User: The target is the DUF2835 domain-containing protein from Alteromonadaceae.

Target sequence: MLSSYFFTLDVSYTECQSLYSGSFFDVVLVAENGTRVQVPINLLKQHINSRGIYGRFRLLTDQNHKAIAFERLR

Starting nanobody, numbered sequentially along its chain: QVQLQESGGGLVQPGGSLRLSCAASGFTFSRYDMSWVRQAPGEGREWVSYISHNGGRTYYADSVKGRFTIARDNVKNTLYLLMDSLKSDDTAVYYCARLTLVLTQRGPTIVFDVWGQGTQVTVSS

Predicted starting complex, target first:
């Protein structure tokens, strides 16, 4: 069974450098409903551009909180 | 169950040496940066040392540089703190802590999200 979590992100390019600076393989995301979900950091890196990470995103997870998909909605 | 458990503390004379261990379980230890943090009686917590997930980077507080060595064994899932030339000021409860990256709507931050219960180190003549 898949679960959906929603995130509104407005993270500047400078702030995104933290995603590259520490040897982190995973990141904990805090959803709009307050739920904390750990995902591979590479899922976020796919959405980094010169502005940073901006928009509303949906994370799909399995029953073990494993990330299936992380996609921009708008 | 994610756990950290420190050991190796004890009573030691000034100038002595001690090796602390921190056993990690319930998570993939080799994917996490780690730190040692200490708390002396009546004081707040003081960061002591940091090691990256692969051991390639280490940093030390000025108060312990040259005397303490942080190390990790990613096969045994164990973090170490080798303490030499111990002083009375080193008396504290020593904690190992796991670093994690948290991204909120307002941006990323690094936190200590898992702590051990601590091991007492007492340096007295």
């Amino acid at each position: 069974m898949l679960s959906s979590y929603f995130f509104t992100l407005d993270v500047s390019y400078t702030e995104c450098q933290s995603l590259y600076s520490g040897s982190f393989f995973d990141v904990v995301l805090v959803a709009e409903n307050g739920t904390r979900v750990q995902v591979p950091i590479n899922l976020l890196k796919q959405h980094i551009n010169s502005r940073g990470i901006y928009g509303r995103f949906r994370l799909l997870t399995d029953q073990n909180h494993k990330a299936i998909a992380f996609e921009r909605l708008r | 169950q994610v756990q950290l458990q420190e050991s190796g503390g004890g009573l030691v004379q000034p100038g002595g040496s001690l090796r602390l261990s921190c056993a990690a379980s319930g998570f993939t230890f080799s994917r996490y940066d780690m730190s040692w943090v200490r708390q002396a009686p009546g004081e707040g917590r003081e960061w002591v040392s940091y090691i990256s997930h692969n051991g390639g980077r280490t940093y030390y507080a000025d108060s312990v540089k040259g005397r303490f060595t942080i190390a990790r064994d990613n096969v045994k899932n164990t973090l170490y703190l080798l303490m030499d030339s111990l002083k009375s000021d080193d008396t504290a409860v020593y904690y190992c802590a796991r670093l994690t990256l948290v991204l909120t709507q307002r941006g990323p931050t690094i936190v200590f999200d898992v702590w051990g219960q601590g091991t007492q180190v007492t340096v007295s003549s």

All structures and binding outcomes here are inferred by computation, not measured.

The first step replaces the binder's D with P at position 33. What happens?

Advisor: The replacement is computed to be favorable, and this design becomes the incumbent. In CDR1, D33 only grazes target S23 and F24, whereas P33 rests against F24, as binder L99 now does too. A nonpolar ring probably suits that aromatic side chain better than a carboxylate.

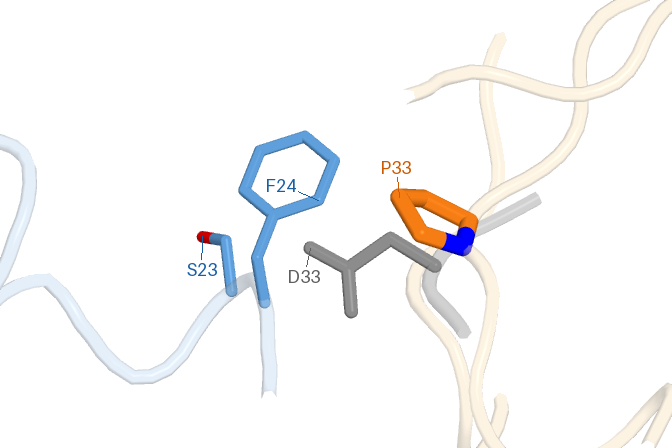
D to P at position 33 near target S23 and F24, with the old side chain gray, the new orange and target residues blue. Each close-up shows one of several predicted models, with close polar atoms joined by dashes; some don't hold up in repeat predictions, and the text doesn't count them.

User: What about R to H at position 31, H to R at 53 and F to Y at 112?

Advisor: The computed effect is neutral, so the incumbent stays. Binder position 31 keeps target F25 but loses its salt bridge to D26. In CDR2, R53 trades target F25 for S23, F24 and a hydrogen bond to the G22 backbone. Neither residue at 112 makes lasting contact. Gains and losses may cancel.

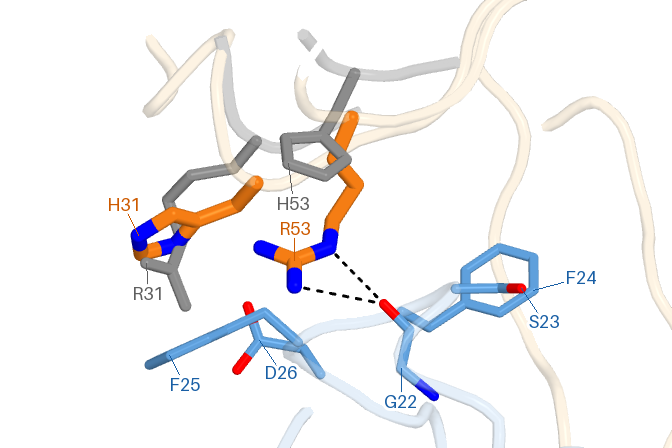
H to R at position 53 and R to H at 31, with target G22 through D26.

User: And L to K at position 101 with T to Q at 104, both in CDR3?

Advisor: This pair is computed to be strongly unfavorable. K101 retains leucine's contacts with target F24, V27 and V28 and adds hydrogen bonds to S18, while binder L103 loses target L9. Position 104 skims target V11 either way. Placing a charge among nonpolar groups may cost more than the new bonds repay.

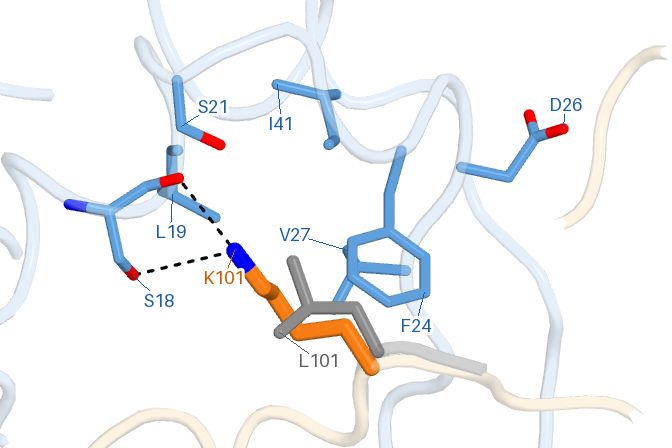
L to K at position 101, with target S18, F24 and V27.

User: How do H to R at position 53 and L to N at 101 fare?

Advisor: They are computed to be unfavorable. R53 leaves target F25 for S23 and F24, bonding to the G22 and S23 backbone. N101 keeps leucine's partners and bonds to target S18, and binder Q105 reaches target T8. A polar amide may be a poor substitute for leucine here, though it is not tested alone.

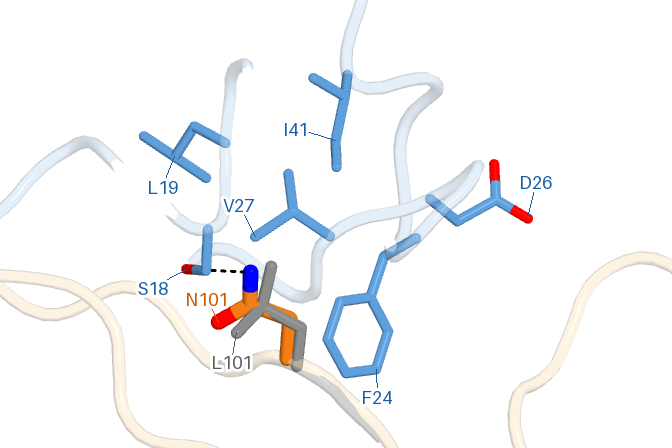
L to N at position 101, with target S18, F24 and V27.

User: What comes of P to F at position 33 with L to I at 101?

Advisor: The computed result is strongly unfavorable. F33 adds target G22, I101 adds target L19, and binder H53 gains target S23. However, binder L99 and I110 both come off target F24. The larger ring or the altered branching may disturb the cluster around it.

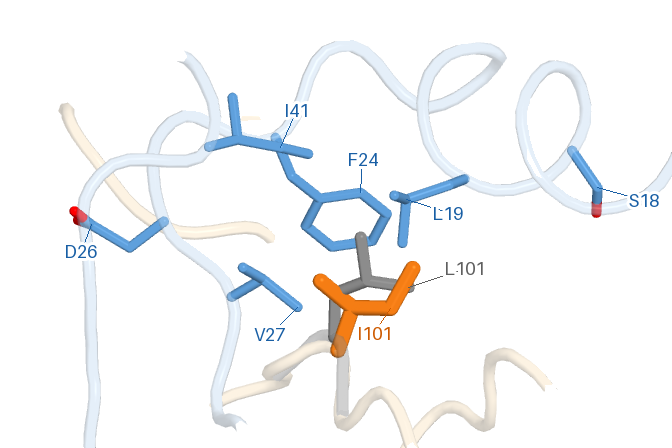
L to I at position 101, with target L19, F24 and V27.

User: What about R to N at position 31, Y to Q at 32 and L to W at 103?

Advisor: Together they are computed to be highly unfavorable. N31 gives up the salt bridge to target D26, and position 32 remains marginal at target Q38. W103 keeps leucine's contacts, including target L9, V11 and L29, and extends to C16, L19, V27, L44 and I53. That reach could reflect crowding, but the lost charge pair may also matter.

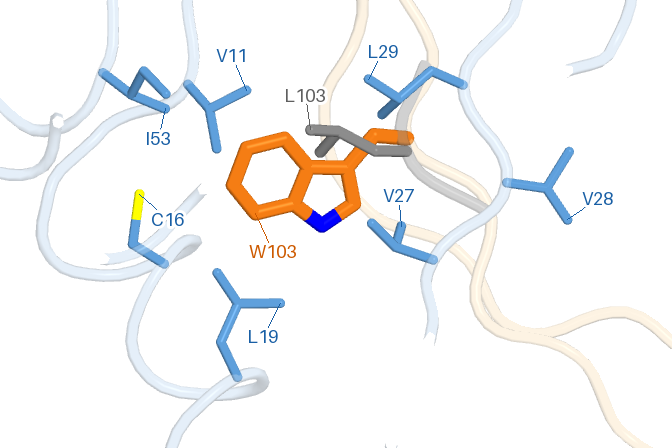
L to W at position 103, with target V11, C16, L19, L29 and I53.

User: And H to V at position 53, L to W at 101 and V to M at 102?

Advisor: This step is computed to be strongly unfavorable. In the incumbent, H53 meets target F25, L101 lies against target F24 and V27, and V102 makes only glancing contact. The variant has no reliably predicted placement, so its contacts cannot explain the loss.

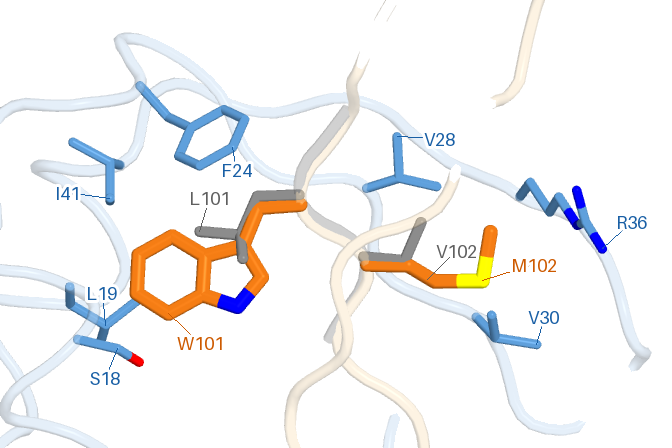
L to W at position 101 and V to M at 102, with target F24, V28 and V30.

User: What does Q to M at position 105 do?

Advisor: It is computed to be neutral and is not kept. Both side chains merely brush target T8 and D10, suggesting that neither contributes much.

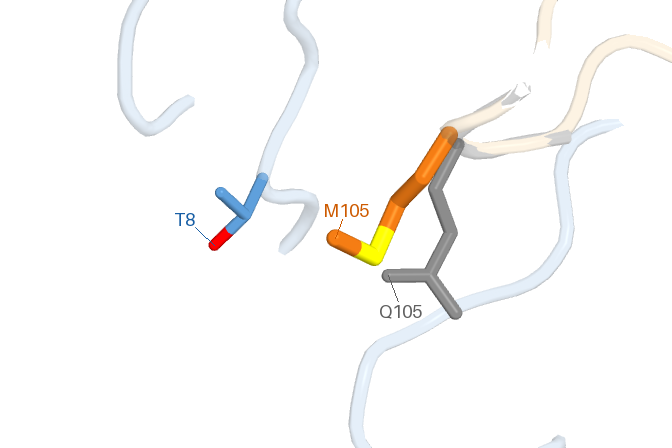
Q to M at position 105, beside target T8.

User: And T to F at position 100?

Advisor: That replacement is computed to be unfavorable. F100 keeps threonine's contact with target V28 and adds Q38, so the contacts do not explain the result. The ring may simply be too bulky here.

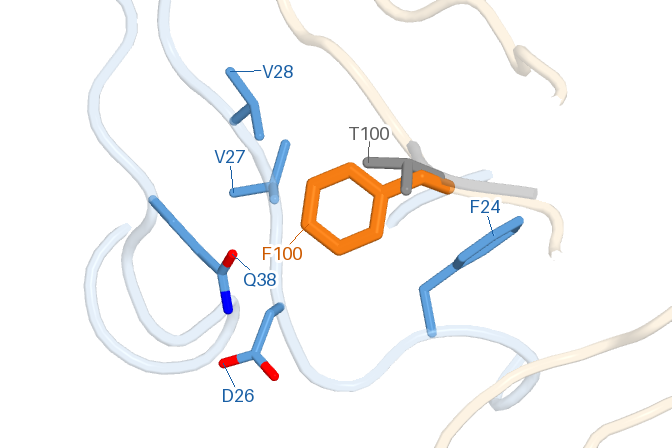
T to F at position 100, with target V28 and Q38.

User: How about H to M at position 53 with P to Q at 108?

Advisor: The pair is computed to be favorable and joins P33 in the new incumbent. M53 shifts from target F25 to F24. Where P108 only leans on target E15, Q108 also touches C16 and S18 and hydrogen-bonds to E15 and S18. Binder Q105 gains target T8 and a backbone bond to D10, and binder L101 gains target S18, while binder L99 loses F24. The added hydrogen bonds may help, but neither replacement is isolated.

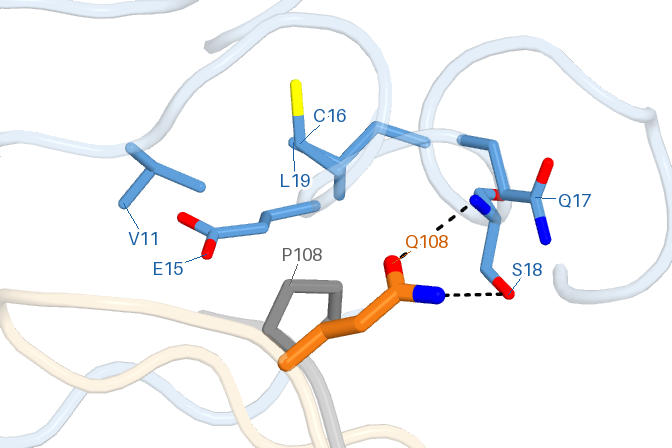
P to Q at position 108, with target E15, C16 and S18.

User: What follows from M to R at position 53, Q to S at 105 and Q to P at 108?

Advisor: The combination is computed to be unfavorable. R53 exchanges contact with target F24 for bonds to the G22 and S23 backbone. S105 loses the backbone bond to target D10, and P108 touches target E15 and S18 without hydrogen bonding. Those losses plausibly outweigh binder L99's return to F24.

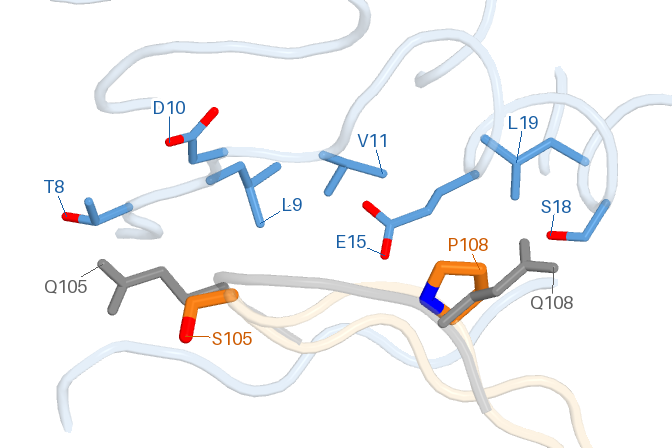
Q to P at position 108 and Q to S at 105, with target T8, D10, E15 and S18.

User: And R to V at position 31, L to Y at 101 and V to Y at 102?

Advisor: These are computed to be highly unfavorable. The incumbent uses R31 against target F25 and L101 against target S18, F24 and V27, with V102 hardly engaged. The new complex is too uncertain to read contacts from, so crowding by the tyrosines is only a guess.

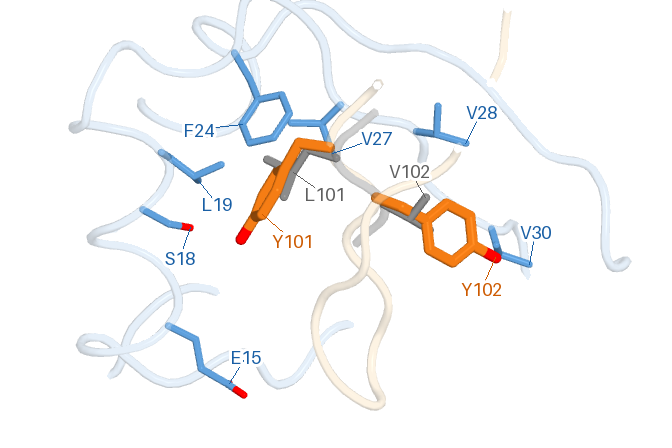
L to Y at position 101 and V to Y at 102, with target F24, V27 and V28.

User: What about M to H at position 53, G to R at 107 and Q to P at 108?

Advisor: This step is computed to be favorable and gives the new incumbent. G107 scarcely reaches the target, whereas R107 lies against target E15 and forms a salt bridge with it. H53 returns to target F25, and P108 trades glutamine's hydrogen bonds for contact with target V11 and L19. Only R107 separates this design from the first step's, so the gain over that design belongs to arginine, probably through charge pairing.

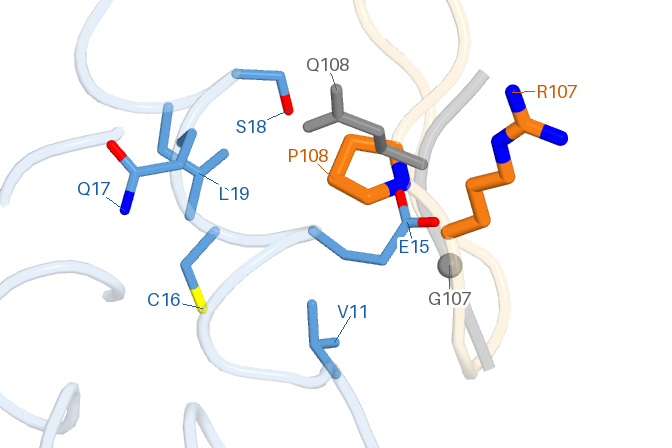
Q to P at position 108 and G to R at 107, with target V11, E15 and L19.

User: How do Y to V at position 32, L to F at 103 and R to Y at 107 compare?

Advisor: Their computed effect is strongly unfavorable. V32 loses the hydrogen bond to target Q38, and Y107 touches target E15 but cannot form a salt bridge. F103 keeps its backbone bonds while swapping target L9 for L19, V27 and L44. Any of these could contribute.

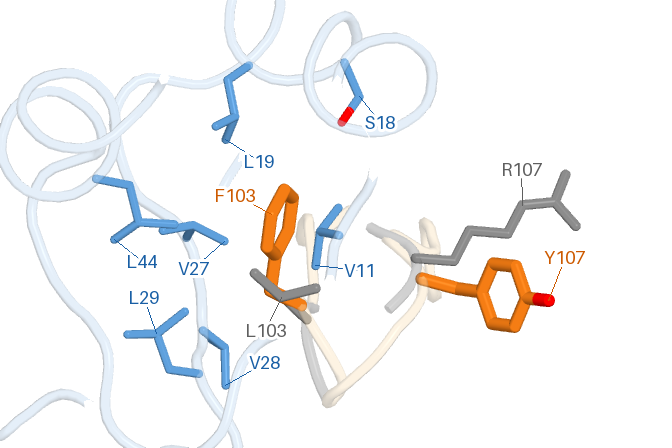
L to F at position 103 and R to Y at 107, with target V11, L19, V27, L29 and L44.

User: And Y to D at position 50 with Q to R at 105?

Advisor: They are computed to make little difference, and the incumbent stands. Binder position 50 loses only a faint touch on target S23. R105 preserves the bond to target D10, which runs through the backbone and needs no glutamine side chain.

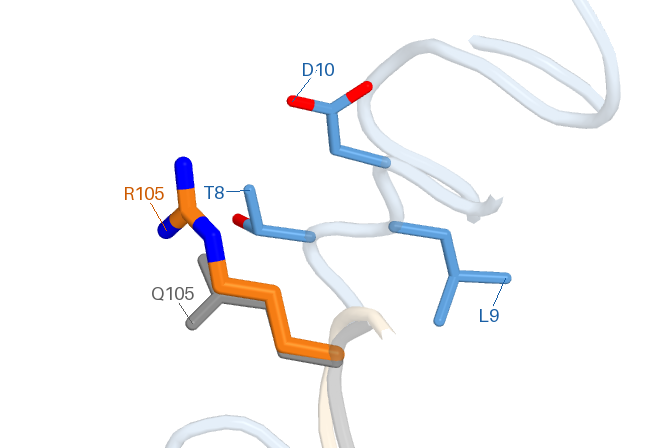
Q to R at position 105, with target T8, L9 and D10.

User: What about H to R at position 53 with Q to P at 105?

Advisor: This pair is computed to be unfavorable. R53 again leaves target F25 for the G22 and S23 backbone. P105 keeps the bond to target D10, but binder L103, while gaining target L44, loses V11 and its backbone bond to V30. Proline may distort this stretch of CDR3.

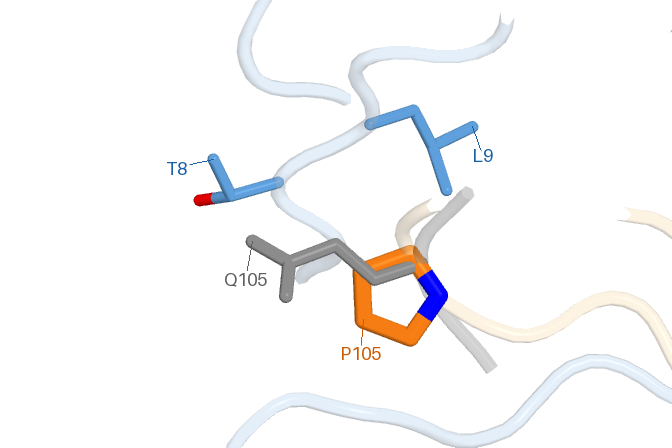
Q to P at position 105, with target T8 and L9.

User: Which design is best overall?

Advisor: The incumbent from the thirteenth step, computed to be far more favorable than the start. It carries D to P at position 33 and G to R at 107.

Final sequence: QVQLQESGGGLVQPGGSLRLSCAASGFTFSRYPMSWVRQAPGEGREWVSYISHNGGRTYYADSVKGRFTIARDNVKNTLYLLMDSLKSDDTAVYYCARLTLVLTQRRPTIVFDVWGQGTQVTVSS

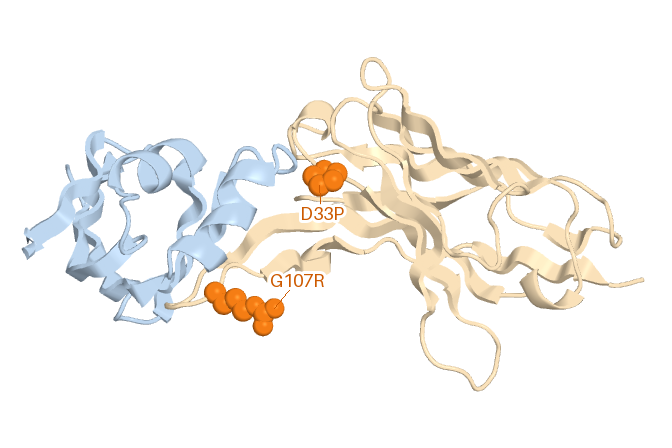
The final complex, with the target pale blue, the binder pale orange and side chains that differ from the start as orange spheres.

User: What does this target want from a binder?

Advisor: The predictions favor a CDR3 whose backbone pairs with target strand residues V28, V30 and D10. Its side chains should be leucine at 101, against target F24 and V27, and leucine at 103, against target L9, V11 and L29. Nonpolar binder P33, L99 and I110 complete the cluster around target F24.

Around that core, the predictions favor arginine at 107 opposite target E15. The best design also keeps binder R31 paired with target D26, Y32 bonded to target Q38 and H53 on target F25. Position 105 tolerates methionine or arginine.

They disfavor phenylalanine at 100. Polar, aromatic or differently branched residues at 101, aromatics at 103, and serine or proline at 105 also look best avoided, although each appears only alongside other replacements. Extra contacts alone do not ensure stronger predicted binding.